Target, the bacteriocin immunity protein of Lacticaseibacillus camelliae: MMSKDKAPNLLQQVDQLLADDATPAKEVAILQSAKADLTKHVYEPRVAADLQRQLSPLAARGQLSSAGVHFLSWLAASYHGWGQRGMGMTEL

Starting binder, a nanobody (VHH): QVQLQESGGGLVQPGGSLRLSCAASGTTSNMFLMGWYRQAPGKERELVASIMTDGTTYYAESVEGRFTISRDNVKNTLYLQMNSLKPEDTAMYYCRDFADDSWGQGTQVTVSS

Folding the sequences together gives this model.
């Protein structure tokens, strides 16, 4: 398992949003699934890519909370390029 | 804090075109997710189009194929090209930065024969 130099703490970010009672139910469901994957030691960049794939359509449709948009922005910055490489690669 | 200023609205006949601009200024905005909303009199404000930094776009079904959202990252400007305009496109159009939840003052688009 590899960490970035900025030491992104994906589980901590997910837990912070889940602890926030303002987080909408649809976002909670997505975050809970991500937390389950992280607890099972799924490769973090893959979990981040799955989060981006699920959250981006909601964001684009205006259906994501501002905190959710901030989180998506943090994911994009912390795991830059992973989603695009995932389309052309089977491992990351 | 992001500040947004729309321009480019006006009066146009059905079938015509307009290009809206939204200049973004401020110290921290990266324009991660930007969009255009519109509000006609007596109606709820509705999302028309959005664009993310990765190029992902969204269009409301009522405007798809006729409107094109784009951005210029050097000028920090968001655009909406509106073609084949219809009377039902008449509304005040607003620019939004979703992450900052910032809105412009709006620019009026009126489509009338």

The site is a mostly helical surface running from target S56 to A76. Residues are numbered sequentially along each chain, not by an antibody scheme. Every structure and binding outcome here comes from computation rather than experiment.

In the starting binder, CDR1 places F32 against target V69, L72 and S73, and L33 against target A59 and V69. In CDR2, S50 hydrogen-bonds to the backbone of target A60, M52 rests on target S56, and Y58 covers target A60 and R61, which framework L47 also touches. In CDR3, F98 meets target G62 and V69, while A99 contacts target V69 and hydrogen-bonds through its backbone to target H70. This binder is the first working design, and all replacements are made in the binder.

## Round 1

Following the replacements F to L at position 32, F to Y at position 98 and A to H at position 99, the target is predicted to be bound far worse than by the working design. No reliable pose emerges. All three original residues touch target V69, so that hydrophobic contact may be disturbed, but the changes cannot be separated.

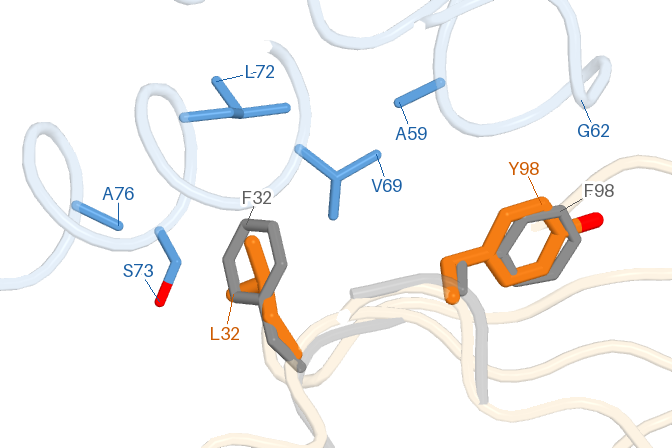
F to L at position 32 and F to Y at position 98 near target G62, V69 and L72, with old side chains gray, new ones orange and target residues blue. These views use one predicted model apiece and draw its polar contacts as dashes; only those that persist from model to model count as bonds in the text.

## Round 2

The predicted outcome of N to Q at position 30, F to L at position 32 and Y to I at position 58 is a large loss in target engagement. The variant cannot be placed with confidence. Binder N30 only grazes target S73, so removing the two aromatic rings, which contact opposite ends of the site, is the likelier cause.

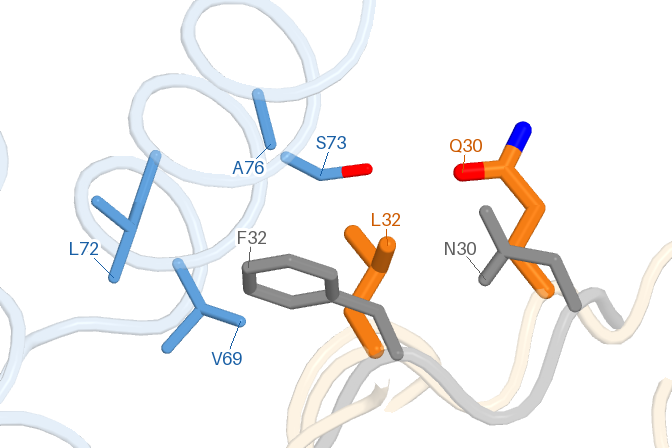
F to L at position 32 and N to Q at position 30 near target V69, L72 and S73.

## Round 3

Introducing F to T at position 32, M to Q at position 52 and F to V at position 98 sharply decreases predicted affinity. The binding mode is unresolved. Small branched residues take the place of both rings beside target V69, and an amide replaces the nonpolar chain on target S56, plausibly leaving less hydrophobic surface to bury.

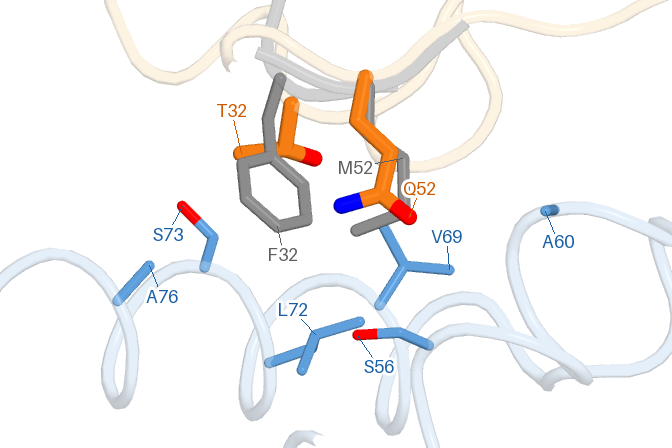
M to Q at position 52 and F to T at position 32 near target S56, V69 and L72.

## Round 4

As far as predicted binding goes, F to L at position 32 alone is strongly detrimental. No dependable pose is found. Leucine is hydrophobic but smaller than phenylalanine, and probably cannot cover target V69, L72 and S73 as the flat ring does. This replacement could by itself account for rounds 1 and 2.

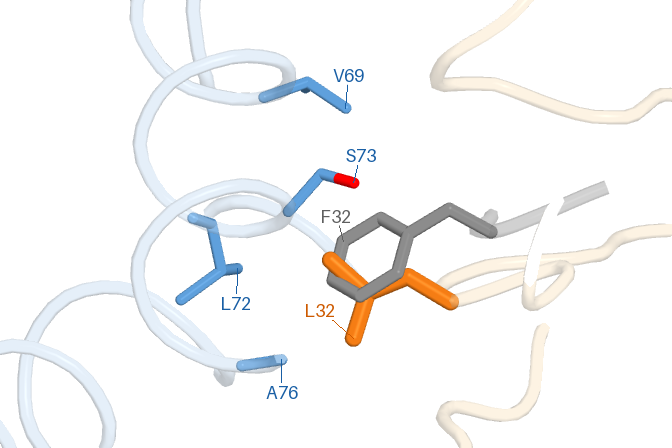
F to L at position 32 near target V69, L72, S73 and A76.

## Round 5

The variant with F to H at position 32 is predicted to perform far worse than the working design. Its placement is again uncertain. Histidine keeps a flat ring, but a smaller, polar one that presumably suits the aliphatic target residues V69 and L72 poorly.

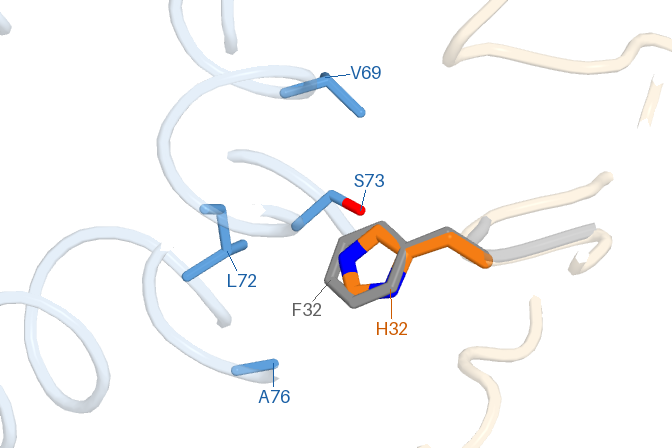
F to H at position 32 near target V69, L72, S73 and A76.

## Round 6

With F to Y at position 32, S to N at position 50 and Y to D at position 58, predicted binding goes down steeply. No convincing complex forms in the model. The replacements add a hydroxyl near target L72, enlarge the residue bonded to the target A60 backbone and remove the ring over target A60 and R61. Any of these could be responsible.

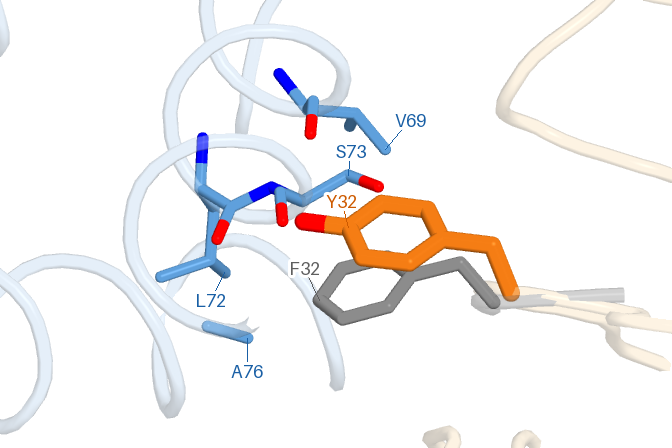
F to Y at position 32 near target V69, L72, S73 and A76.

## Round 7

Following S to G at position 29, N to V at position 30 and A to E at position 99, the target is expected to be bound better than by the working design. Neither G29 nor V30 of the binder holds a steady contact. Binder E99 keeps alanine's contact with target V69, packs against target H70, and hydrogen-bonds to target H70 and S73. Binder M52 extends onto target A59 and A60, while binder F98 leaves target G62.

A long acidic side chain suits these hydrogen-bond donors, making glutamate the likeliest contributor, although it is not tested alone here. All three replacements enter the working design.

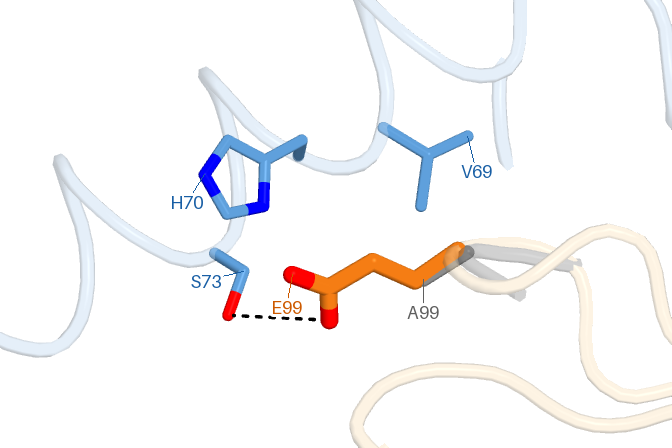
A to E at position 99 near target V69, H70 and S73.

## Round 8

For L to G at position 33, F to M at position 98 and E to D at position 99, the computed outcome is a large loss. Binder G33 gives up leucine's packing on target A59 and V69. Binder M98 meets target A60, losing phenylalanine's contact with target V69 and backbone hydrogen bond to target S66. Binder D99 still bonds to target H70, but not S73.

Binder M52 also leaves target S56. New contacts from binder S50 to target A60 and binder D54 to target S56 apparently cannot offset the thinner packing around target V69.

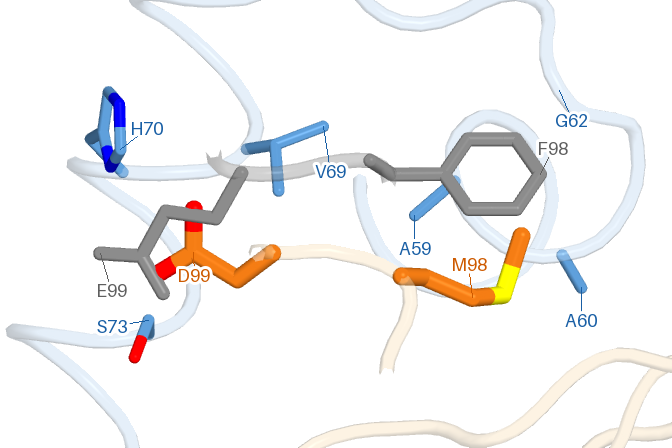
E to D at position 99 and F to M at position 98 near target A60, V69, H70 and S73.

## Round 9

Introducing F to W at position 32, Y to L at position 58 and F to M at position 98 greatly lowers modelled affinity. The pose is undetermined. Tryptophan may crowd target L72 and S73, while the other replacements remove rings from target R61 and V69. All the new residues are hydrophobic, which suggests that shape matters too.

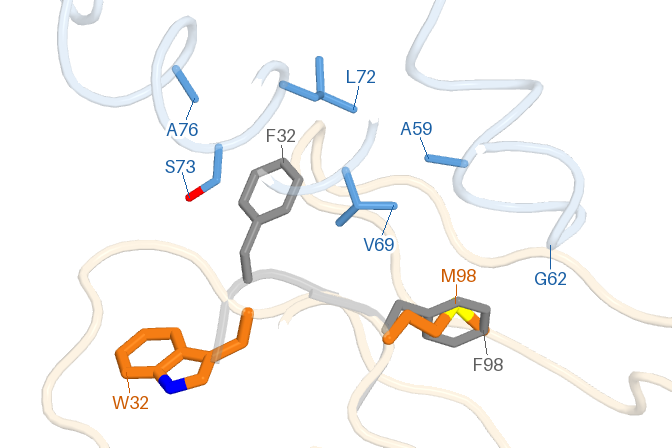
F to W at position 32 and F to M at position 98 near target G62, V69, L72 and S73.

## Round 10

For predicted binding, F to L at position 32 is strongly detrimental in the current working design. Binder L32 touches target L72 and S73, as F32 does. However, binder L33 loses target V69 and binder M52 loses target A59 and A60, while binder S50 gains packing on target A60. The ring may therefore help seat the whole binder.

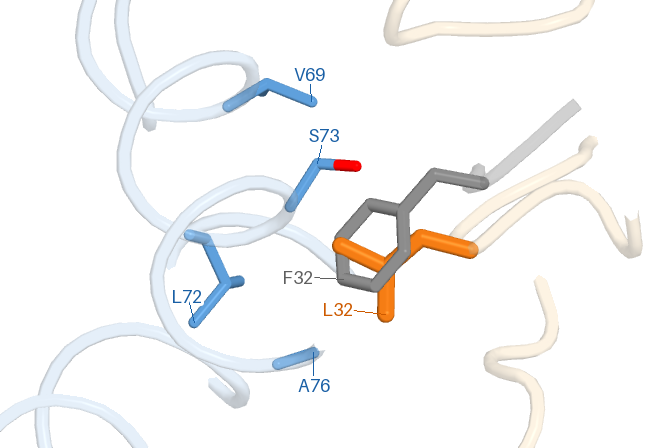
F to L at position 32 near target V69, L72, S73 and A76.

## Round 11

Against the target, the variant with L to Y at position 33, F to D at position 98 and D to Y at position 101 is computed to perform far worse than the working design. It has no trustworthy pose. Binder D101 merely brushes target S66, so added bulk beside target A59 or a charge beside target V69 is the more plausible cause.

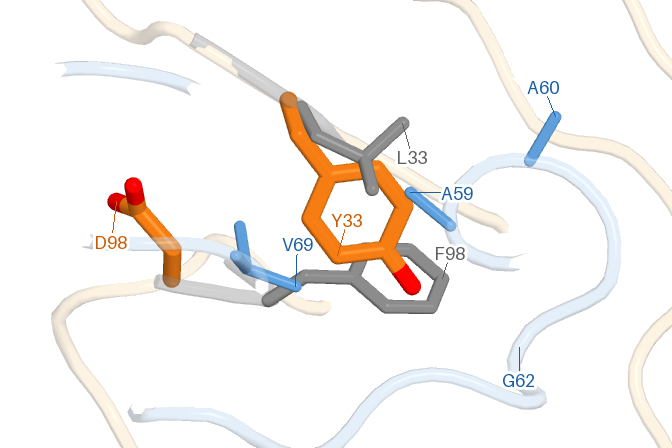
L to Y at position 33 and F to D at position 98 near target A59, G62 and V69.

## Round 12

With F to M at position 32, Y to F at position 58 and F to Q at position 98, expected binding drops sharply. Binder M32 keeps target S73 but loses L72, and binder Q98 only skims target S66 and V69. Binder F58 retains tyrosine's contacts with target A60 and R61, so the loss probably arises at the other two positions.

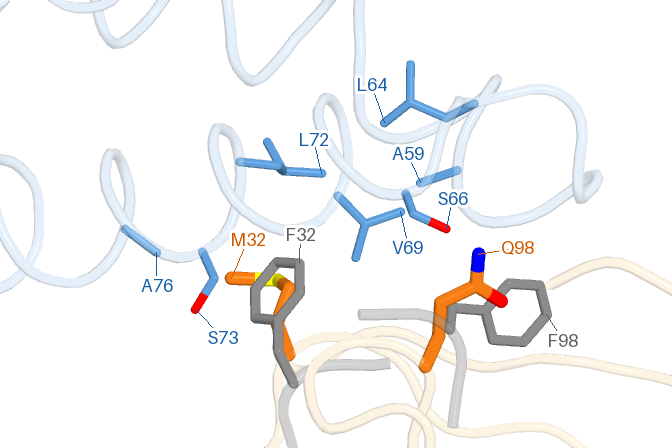
F to M at position 32 and F to Q at position 98 near target S66, V69, L72 and S73.

## Round 13

Following V to I at position 30, the target is predicted to be bound about as well as by the working design. Neither side chain makes lasting contact with the target, consistent with an extra methylene mattering little. The working design keeps V30.

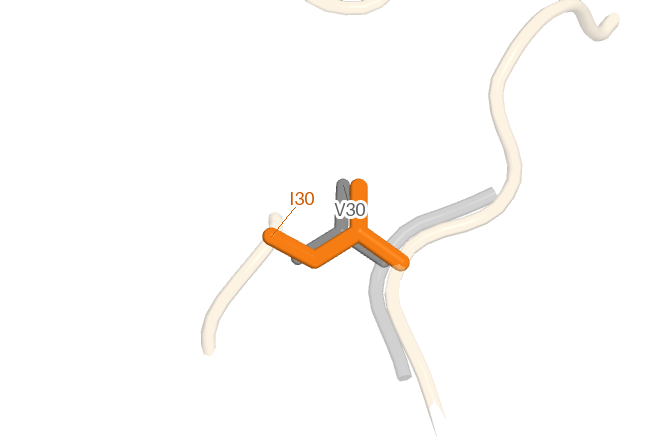
V to I at position 30, with no target residue close enough to be drawn.

## Round 14

The modelled outcome of E to D at position 99 is a large loss. Binder D99 hardly reaches target V69 and H70 and lacks glutamate's hydrogen bonds to target H70 and S73. Binder F98 also loses its backbone bond to target S66. The charge is unchanged, so glutamate's greater length appears to matter, which may also contribute to round 8.

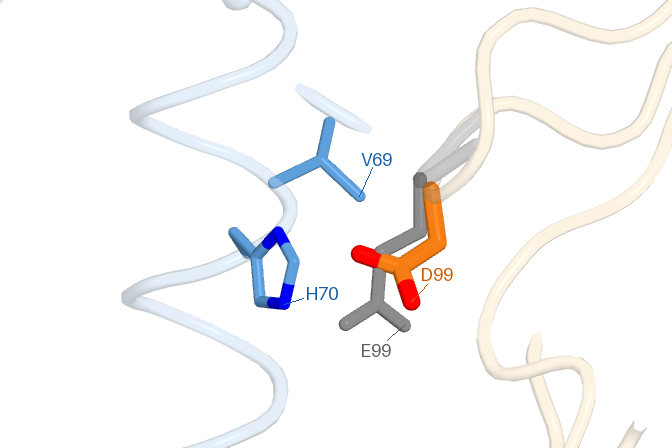
E to D at position 99 near target V69 and H70.

## Round 15

Introducing M to F at position 52 increases predicted affinity. Binder F52 keeps methionine's packing on target S56 and A60 but not A59. Binder F98 regains target G62, and binder E99 loses its bond to target S73. A rigid ring may lie well against these small helical residues, although the contacts alone do not explain the gain. F52 joins the working design.

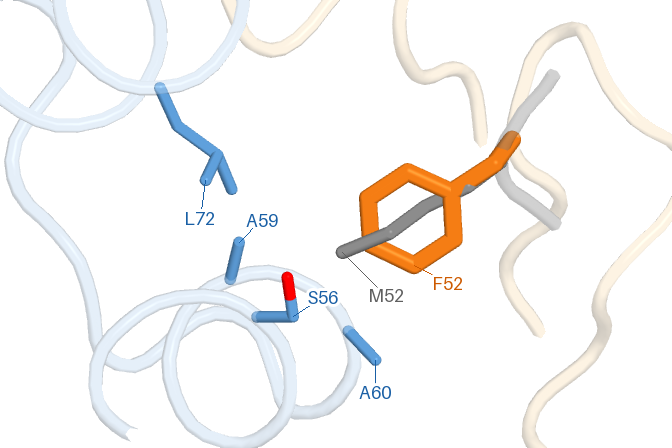
M to F at position 52 near target S56, A59 and A60.

## Round 16

In terms of computed binding, Y to R at position 58 is strongly detrimental. No pose can be assigned reliably. The replacement removes the ring from target A60 and R61 and probably brings a positive charge near that target arginine, so both lost packing and repulsion may contribute.

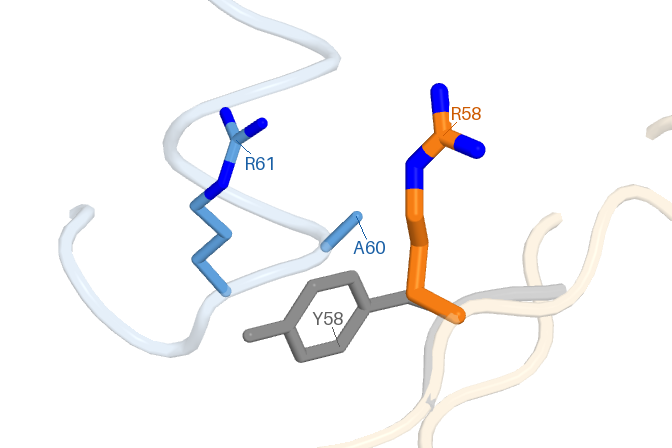
Y to R at position 58 near target A60 and R61.

## Round 17

The variant with Y to F at position 58, R to P at position 96 and E to V at position 99 is expected to perform far worse than the working design. Its pose is uncertain. Valine cannot make a side-chain hydrogen bond to target H70. Binder R96 touches target S66 only lightly, but proline could distort the base of CDR3. The effect of losing the tyrosine hydroxyl is not isolated.

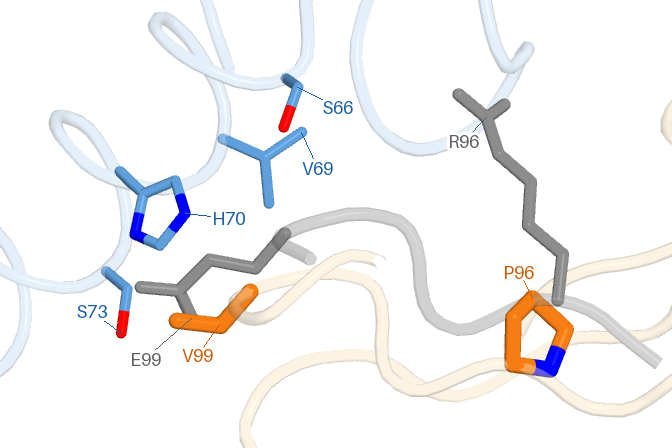
E to V at position 99 and R to P at position 96 near target S66, V69 and H70.

## Round 18

With F to L at position 32, Y to W at position 58 and E to A at position 99, predicted binding falls steeply. The model settles on no clear arrangement. Binder F32 spans target V69, L72, S73 and A76 in the working design, and leucine has already proved costly there. Shortening the residue at target H70 and enlarging the ring at target R61 may add to the loss.

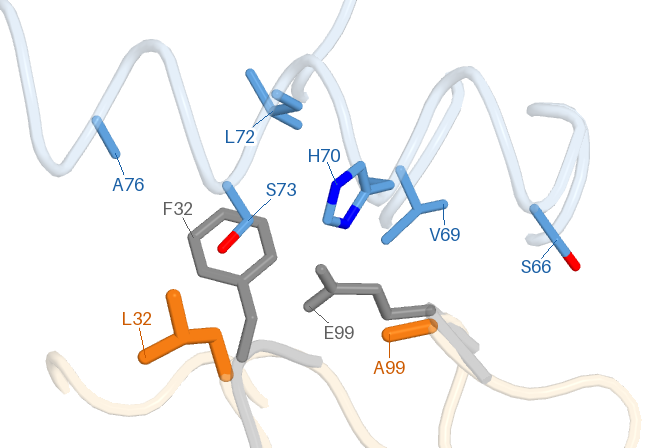
F to L at position 32 and E to A at position 99 near target V69, H70, L72 and S73.

## Round 19

Following D to H at position 100, the target is expected to be bound about as well as by the working design. Neither residue touches the target consistently, which probably explains why removing the charge matters little. The working design keeps D100.

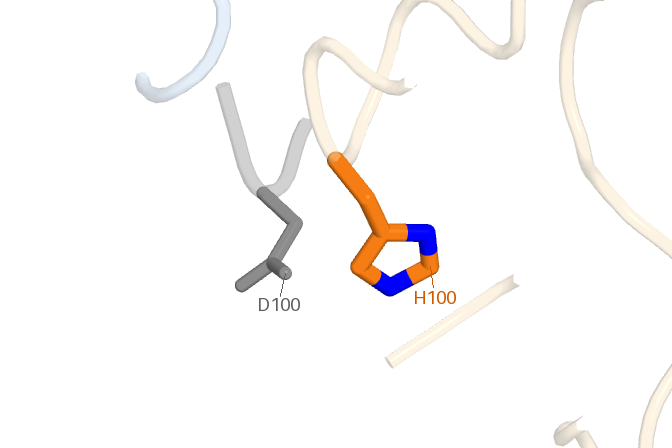
D to H at position 100, with no target residue close enough to be drawn.

## What the target favors

The best design comes from round 15 and carries G29, V30, F52 and E99. It is predicted to bind far better than the starting binder, with a confidently modelled interface.

Final sequence: QVQLQESGGGLVQPGGSLRLSCAASGTTGVMFLMGWYRQAPGKERELVASIFTDGTTYYAESVEGRFTISRDNVKNTLYLQMNSLKPEDTAMYYCRDFEDDSWGQGTQVTVSS

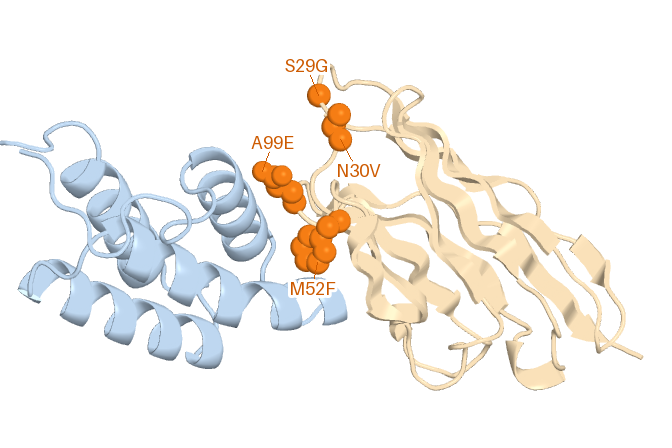
The whole final complex, with the target pale blue, the binder pale orange and side chains that differ from the start as orange spheres.

The predictions favor hydrophobic coverage around target V69 by binder F32, L33 and F98. Phenylalanine is preferred at position 32, where it also reaches target L72, S73 and A76, and leucine or histidine alone is costly. Support for L33 and F98 is less direct, since they are only replaced alongside other residues.

At target H70, the predictions favor binder E99, long enough both to pack and to hydrogen-bond. Toward the other end of the site, they favor binder F52 over methionine against target S56 and A60, and Y58 over target A60 and R61. Binder S50 keeps its bond to the target A60 backbone and L47 its contact with target R61, though neither is tested alone.

The changes to avoid, on these predictions, are smaller or more polar side chains around target V69, a shorter acid at binder position 99, and arginine facing target R61. Binder positions 30 and 100 make no steady contact in the final design and tolerate the single replacements tried there.